Researcher: The target is a polymerase nucleotidyl transferase domain-containing protein from Clostridia.

Target sequence: MAGTTAQERLTSVLRDFKRGVEEIYGHRLKRIVLYGSHARGDAREDSDVDILLILGDPVNSADERAKLSELILELCLEHDVVLSVLPIGESTYATGKQPFLRNVRREGVVVA

Starting minibinder: PSEKERLIAFLAEELDKRRPKGGSRRILRVMREEIDIIQEIDPDDPDLEEYKEVVEEYMERHP

Computed backbone of the complex, before any changes:
């Protein structure tokens, strides 16, 4: 596709992802946070798109991954990206002290 | 082979068709990184050990 850039691919995949999870989750969707190299601004052409998906409690992460698998597969193929999505409960995100969660709260970019 | 292993293999194969090099290895490395994060933030996840085994076995067969 002529003219498509890494930034245009990022914007497109995030838009489609947001639409998909809004349809799946409705009011349970609390926040979408981009982290990793794209959030830091040092992404390369082949960098993964890393997303923390924050959902209303209670959250069983394995069940949420199962719900998301088809959407993730479709977006990876459609946009030619590697997409990493980690679902997490709102309370764990807000209060978790793990280094990963502190990094995301510090460096992450709220997409929705 | 578990359903998770089949889905990982399918995605890896499809991306390799579209990207001549590196797609499947990157997917599997991302999944290993996800497992490490899940271990840190939700170590009681009931799928964690099975997921680790599936990803590790796939990586061994597809270096």
């Amino acid at each position: 596709m002529a003219g498509t850039t890494a930034q245009e691919r990022l914007t497109s995949v995030l838009r489609d992802f947001k639409r998909g999870v809004e349809e799946i989750y409705g009011h349970r969707l609390k926040r979408i946070v981009l982290y990793g190299s794209h959030a830091r601004g040092d992404a390369r052409e082949d960098s993964d798109v890393d997303i923390l998906l924050i959902l209303g409690d209670p959250v069983n992460s394995a069940d949420e991954r199962a719900k998301l698998s088809e959407l993730i597969l479709e977006l990876c193929l459609e946009h030619d990206v590697v997409l990493s999505v980690l679902p997490i409960g709102e309370s764990t995100y807000a209060t978790g002290k793990q280094p990963f969660l502190r990094n995301v709260r510090r460096e992450g970019v709220v997409v929705a | 082979p578990s359903e998770k292993e089949r889905l990982i293999a399918f995605l890896a194969e499809e991306l390799d068709k579209r990207r001549p090099k590196g797609g499947s290895r990157r997917i599997l490395r991302v999944m290993r990184e996800e497992i490490d994060i899940i271990q840190e933030i939700d170590p009681d996840d009931p799928d964690l050990e099975e997921y680790k085994e599936v990803v590790e076995e796939y990586m061994e067969r597809h270096p």

Modeller: All structures and binding outcomes here come from computation, not experiment.

Researcher: The binder's Arg19, in a loop, forms a salt bridge with the target's Asp80. Does the Arg19→Met variant lose predicted affinity?

Modeller: No, it is about preserved, and the parent stays. Methionine rests against Asp80 without pairing charges, while contacts elsewhere come and go. The bridge seems dispensable.

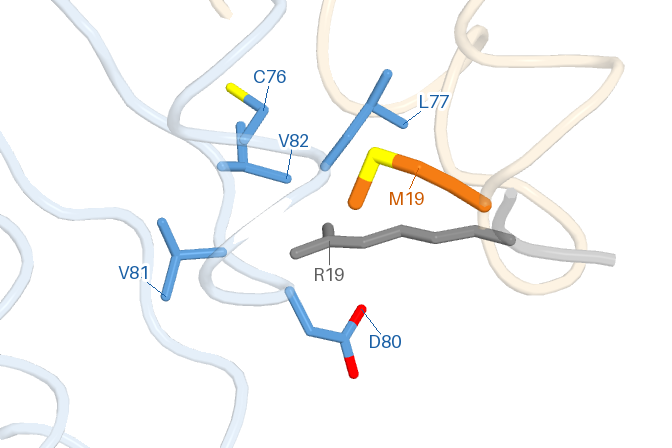
Arg19→Met near the target's Leu77 and Asp80, with the old binder overlaid on the new pose, the old side chain gray, the new one orange and target residues blue. In every panel, a dashed line is a polar contact in that particular model; the text follows the consensus of the predictions, so the two can differ.

Researcher: Glu40, on the binder's second helix, touches the target's Gln98 and hydrogen-bonds to its Phe100 backbone. Is Glu40→Asp a better binder?

Modeller: No, they are predicted to be on par, so the parent is kept. The shorter acid still touches Gln98 but loses the hydrogen bond, apparently at little cost.

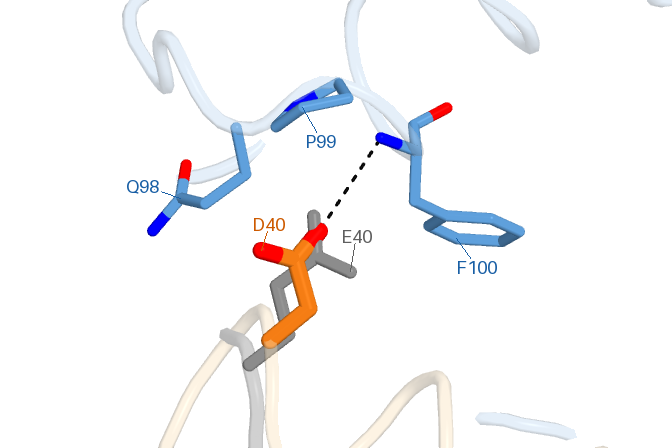
Glu40→Asp beside the target's Gln98, Pro99 and Phe100.

Researcher: Arg26, on the same helix, bridges to the target's Asp48, touches Val82 and Asp46, and hydrogen-bonds to the Asp46 backbone. How does Arg26→Met rank?

Modeller: Below the parent in predicted binding, with no reliable pose. Methionine offers length but neither charge nor hydrogen-bond donors, which this acidic loop probably needs.

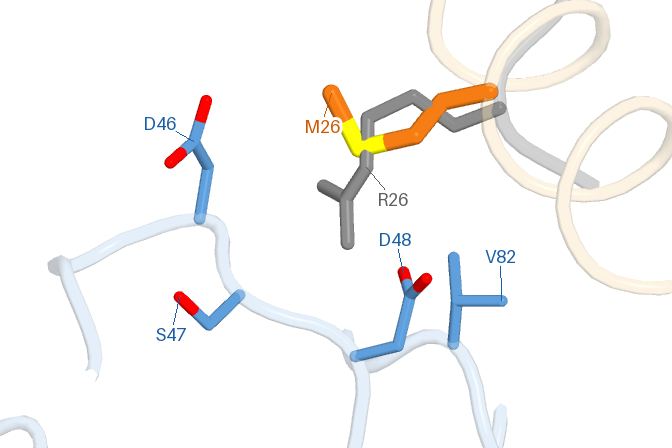
Arg26→Met overlaid on the parent's pose, near the target's Asp46, Asp48 and Val82.

Researcher: Further along that helix, Ile38 lies against the target's Leu86. Is Ile38→Phe better, worse or the same?

Modeller: Worse, by prediction, and its placement is uncertain. A rigid aromatic ring may fit poorly against this strand.

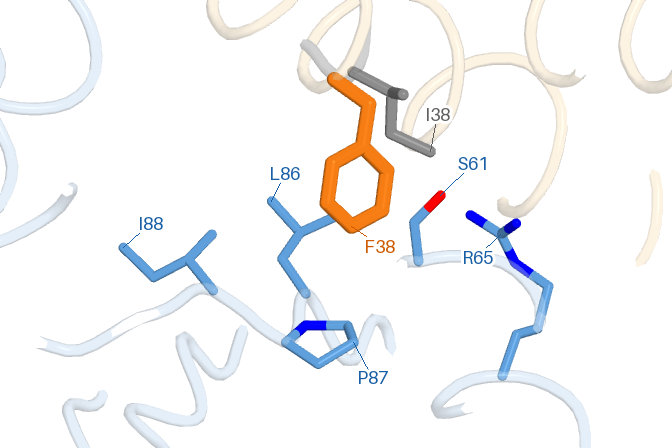
Ile38→Phe beside the target's Ser61, Arg65 and Leu86.

Researcher: Ile41, at the end of that helix, contacts the target's Gln98 and Leu101. Would you expect Ile41→Trp to bind less well?

Modeller: Yes, much weaker binding is expected. No trustworthy pose emerges, but the large indole may overfill a space suited to isoleucine.

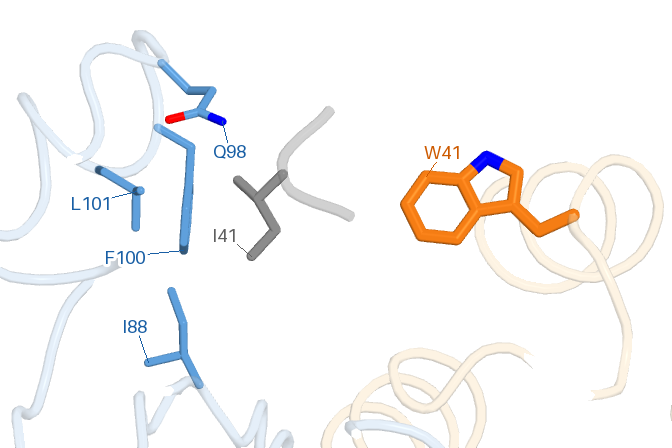
Ile41→Trp overlaid on the parent's pose, near the target's Gln98, Phe100 and Leu101.

Researcher: Back to the binder's Arg26, which contacts the target's Asp46, Asp48 and Val82. Will Arg26→Leu engage more strongly?

Modeller: No, less strongly in the prediction, and without a dependable pose. Like methionine, leucine cannot supply the salt bridge or hydrogen bond, suggesting that hydrophobic contact is not enough.

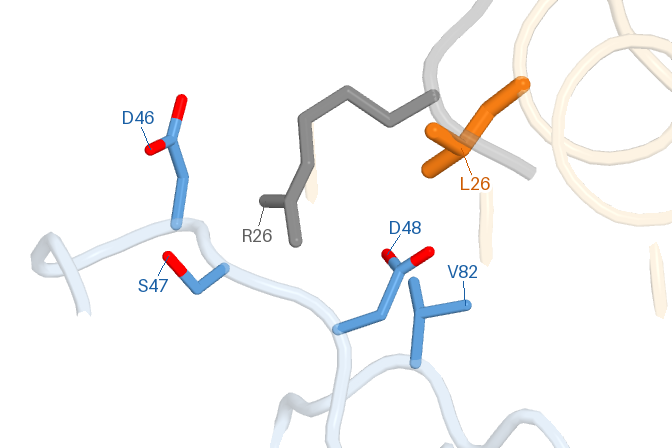
Arg26→Leu beside the target's Asp46, Asp48 and Val82.

Researcher: Does Glu40→Asn lose affinity, at the binder position facing the target's Gln98 and Phe100 backbone?

Modeller: Yes, the predicted loss is large, and the pose is unresolved. Similarly sized aspartate is tolerated, so negative charge may be what matters, though the contacts show no charged partner to explain it.

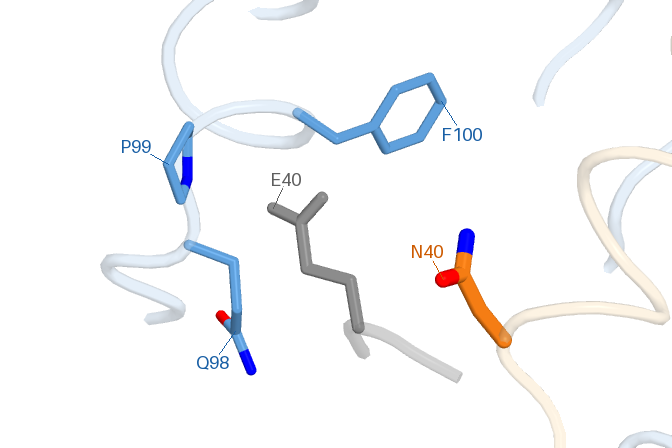
Glu40→Asn overlaid on the parent's pose, near the target's Gln98, Pro99 and Phe100.

Researcher: Glu14, on the binder's first helix, leans on the target's Leu77. Is Glu14→Trp a better binder?

Modeller: No, it is modelled as poorer, with no reliable pose. A nearby leucine does not guarantee room for tryptophan, and losing the charge could also contribute.

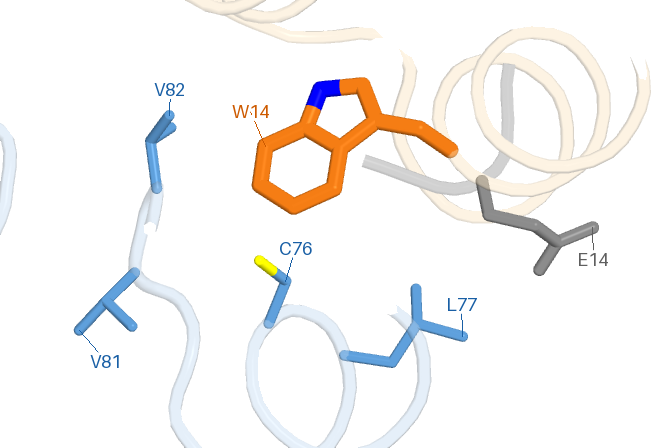
Glu14→Trp beside the target's Cys76, Leu77 and Val82.

Researcher: How does Arg26→Glu rank, replacing the binder's partner for the target's Asp46 and Asp48?

Modeller: Far below the parent in predicted binding, again with an uncertain pose. Neutral replacements hurt and charge reversal hurts more, as expected if the aspartates attract arginine and repel glutamate.

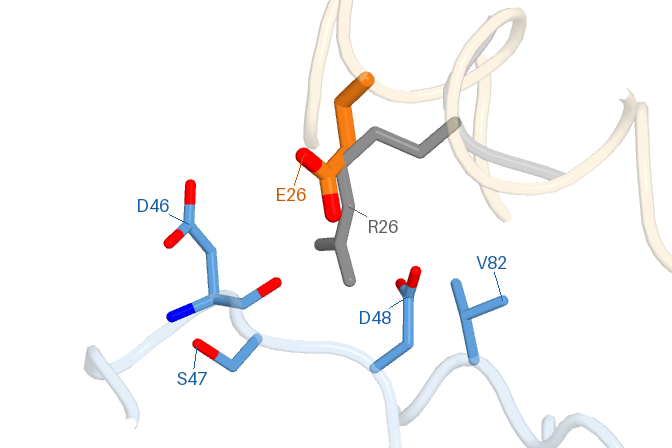
Arg26→Glu overlaid on the parent's pose, near the target's Asp46, Ser47 and Asp48.

Researcher: The binder's Ile41 sits against the target's Gln98 and Leu101. Is Ile41→Arg better, worse or the same?

Modeller: Much worse, as computed, and it cannot be placed reliably. Arginine is long and charged; together with tryptophan, it suggests this site prefers something compact and nonpolar.

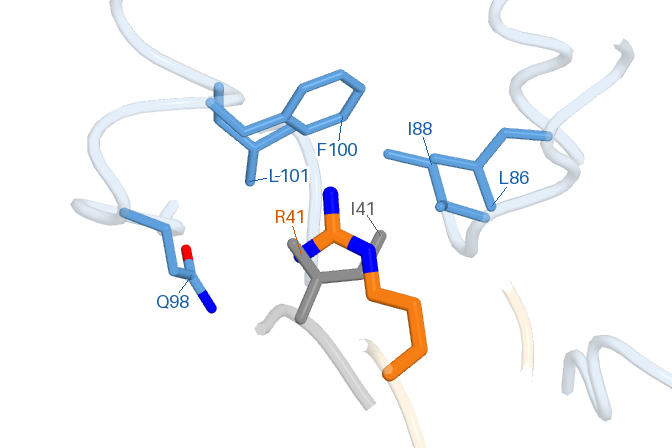
Ile41→Arg among the target's Leu86, Gln98, Phe100 and Leu101.

Researcher: Arg18, on the binder's first helix, rests on the target's Leu77. Would you expect Arg18→Gln to bind less well?

Modeller: Yes, weaker binding is expected. Glutamine still touches Leu77, and the binder's Lys4 and Tyr51 even gain contacts, so the contacts leave the drop unexplained. Arginine's reach or charge may help near the target's Asp80.

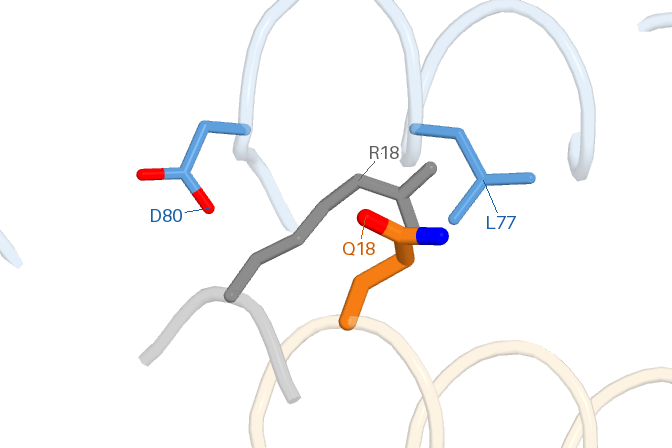
Arg18→Gln beside the target's Leu77 and Asp80.

Researcher: Asp47, on the binder's third helix, touches the target's Ala62. Will Asp47→Glu engage more strongly?

Modeller: No, about as strongly by prediction, so the starting design remains the parent. Glutamate keeps the charge and the Ala62 contact, and its extra length seems to add nothing.

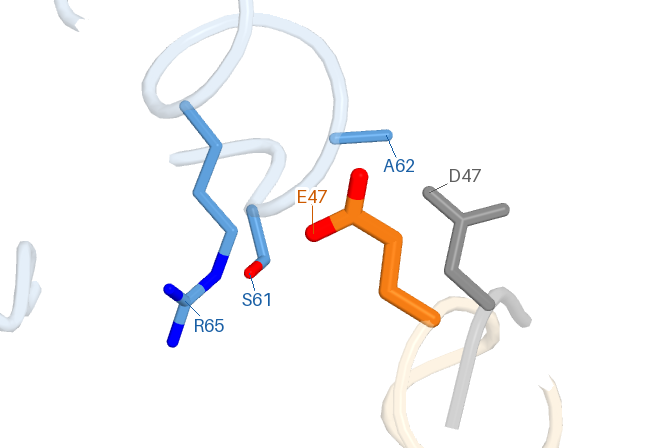
Asp47→Glu beside the target's Ser61, Ala62 and Arg65.

Researcher: Ile27, on the binder's second helix, only grazes the target's Val82. Does Ile27→His lose affinity?

Modeller: No, it gains predicted affinity and becomes the parent. Histidine itself just brushes the target's Ile72 and Leu83. Elsewhere, the binder's Arg19 gains packing and a backbone hydrogen bond with Leu77, and Tyr51 meets Arg65, although Ile41 leaves Gln98. The benefit may come indirectly, through how the binder settles.

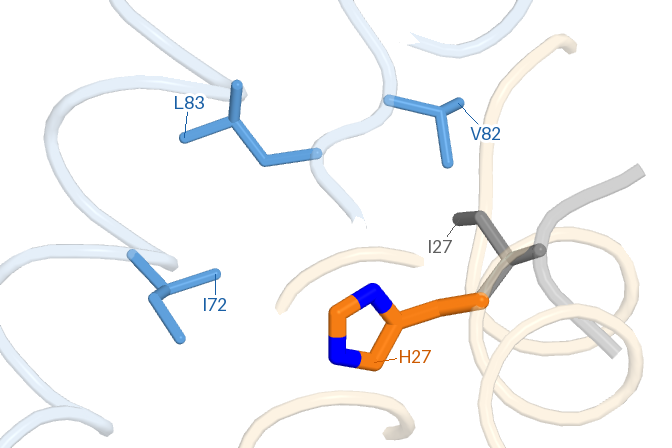
Ile27→His beside the target's Ile72, Val82 and Leu83.

Researcher: In this parent, Leu11 on the first helix contacts the target's Ser69 and Leu73. Is Leu11→Phe a better binder?

Modeller: Yes, it is predicted to be better, and is carried forward with His27. The ring lies against Ile72 and Leu73, plausibly covering this hydrophobic helix face more fully. The binder's Glu33 also no longer sits close to the like-charged Asp48, though Arg19 loses its hydrogen bond.

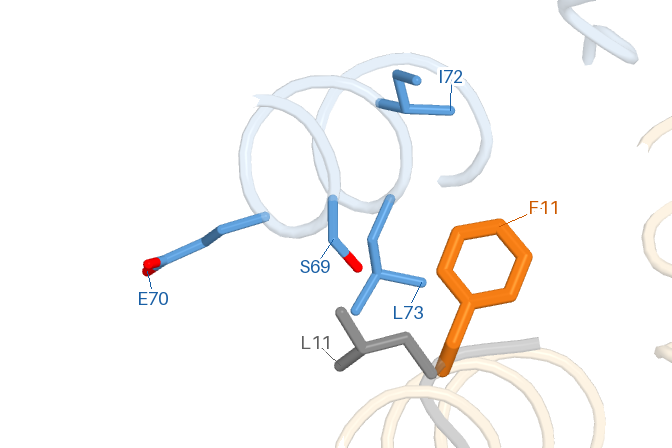
Leu11→Phe beside the target's Ser69, Ile72 and Leu73.

Researcher: The binder's His27 now nestles against the target's Cys76 and Val82. How does His27→Leu rank?

Modeller: Far below the parent in predicted binding. Leucine hardly reaches Val82, the binder's Leu7, Phe11 and Glu14 each lose a contact, and Glu33 is back near Asp48. Histidine outranks both isoleucine and leucine, so its flat, polar ring may seat the helices better than a branched hydrocarbon.

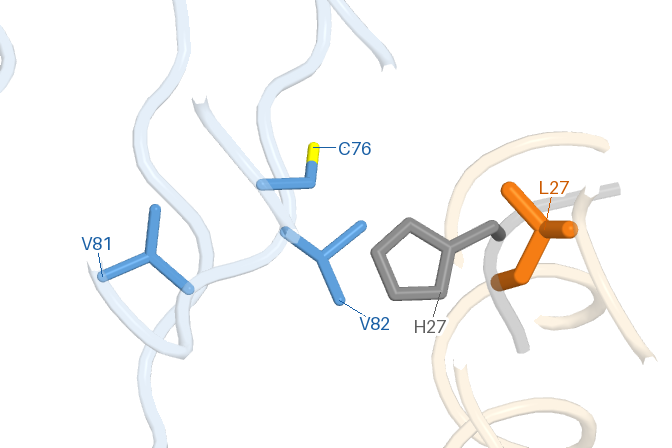
His27→Leu beside the target's Cys76, Val81 and Val82.

Researcher: The binder's Ile38 still contacts the target's Leu86. Is Ile38→Leu better, worse or the same?

Modeller: Better, by prediction, and it joins His27 and Phe11 in the parent. Leucine keeps Leu86 and adds Ser61. The binder's Arg18 gains a hydrogen bond to the Leu77 backbone, while Leu7 and Pro20 gain packing and Arg19 loses its salt bridge. Moving the branch point probably improves the fit without phenylalanine's bulk, though that ring was tried in an earlier parent.

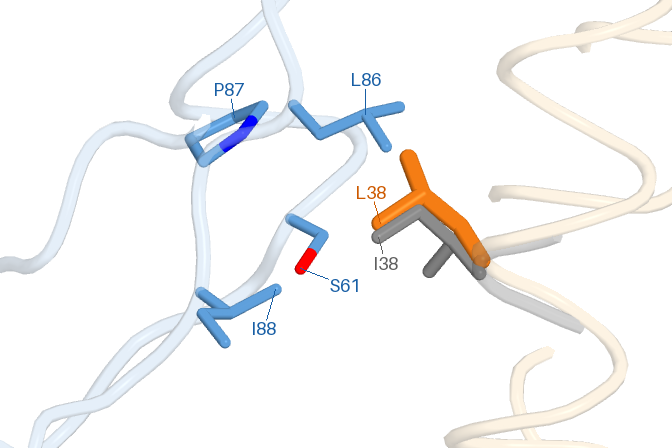
Ile38→Leu beside the target's Ser61, Leu86 and Ile88.

Researcher: Asp45, in the loop after the binder's second helix, now makes only glancing contact with the target's Asn60. Would you expect Asp45→Phe to bind less well?

Modeller: Yes, far weaker binding is expected. The ring touches the target's Val59, Asn60 and Ser61, but the contacts just gained by the binder's Leu7, Arg18 and Pro20 vanish. New local packing may shift the binder at the expense of its distant contacts.

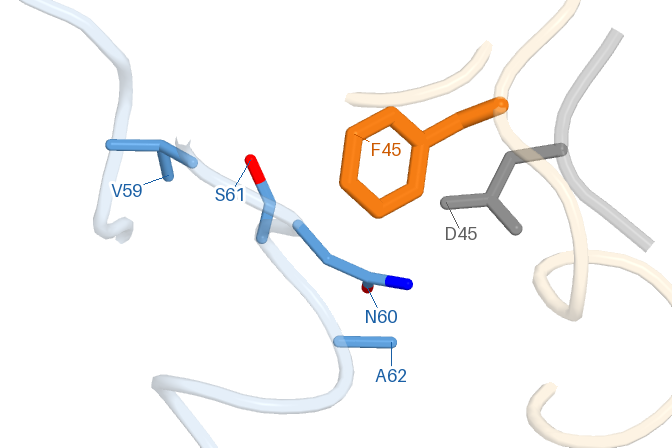
Asp45→Phe beside the target's Val59, Asn60 and Ser61.

Researcher: Leu7, on the binder's first helix, touches the target's Ala66 and Ser69. Will Leu7→Val engage more strongly?

Modeller: No, less strongly, as modelled. Valine reaches only Ala66. The binder's Lys4 gains a salt bridge to Asp63, but Arg18 loses its hydrogen bond and Pro20 leaves Cys76 and Leu77. The shorter side chain may let the helix tilt.

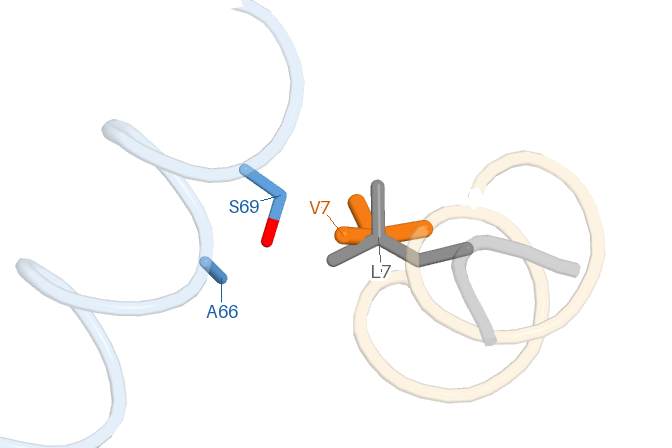
Leu7→Val beside the target's Ala66 and Ser69.

Researcher: Glu34, midway along the binder's second helix, bridges to the target's Arg65, hydrogen-bonds to Ser84 and the Val85 backbone, and lies against Ser84 and Leu86. Does Glu34→Pro lose affinity?

Modeller: Yes, a large loss is predicted, with no credible pose. Proline cannot make those polar interactions and tends to kink helices; either could be responsible.

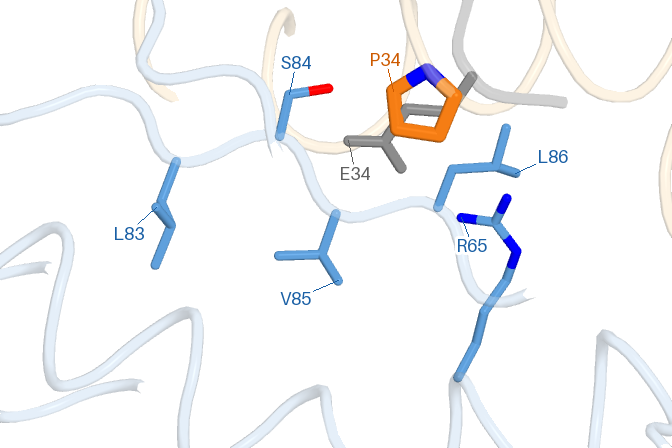
Glu34→Pro beside the target's Arg65, Ser84, Val85 and Leu86.

Researcher: Which design comes out best overall?

Modeller: The one carrying Leu11→Phe + Ile27→His + Ile38→Leu. Its predicted binding is far better than the starting design's, and its interface is modelled with confidence.

Its sequence: PSEKERLIAFFAEELDKRRPKGGSRRHLRVMREEIDILQEIDPDDPDLEEYKEVVEEYMERHP

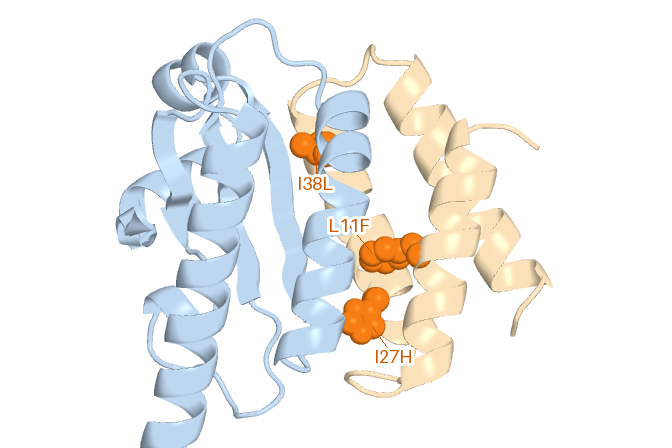
The final complex, with the target pale blue, the binder pale orange and the side chains that differ from the start as orange spheres.

Researcher: What does this target want from a binder?

Modeller: The predictions favor well-fitted hydrophobic contacts with a few polar anchors. On the binder's first helix, that means leucine at 7, phenylalanine at 11 against the target's Ile72 and Leu73, and arginine at 18 by Leu77. On the second, they favor arginine at 26 for the target's Asp46 and Asp48, histidine at 27 by Cys76 and Val82, and glutamate at 34 for Arg65 and Ser84. Its far end suits medium aliphatic side chains, Leu38 against the target's Leu86 and Ile41 against Leu101, with an acid at 40.

Binder positions 19 and 47 tolerate the substitutions tried. The predictions disfavor large aromatics at 14, 38, 41 and 45, arginine at 41, a neutral or acidic residue at 26, and proline at 34, as well as valine at 7, glutamine at 18, leucine at 27 and asparagine at 40.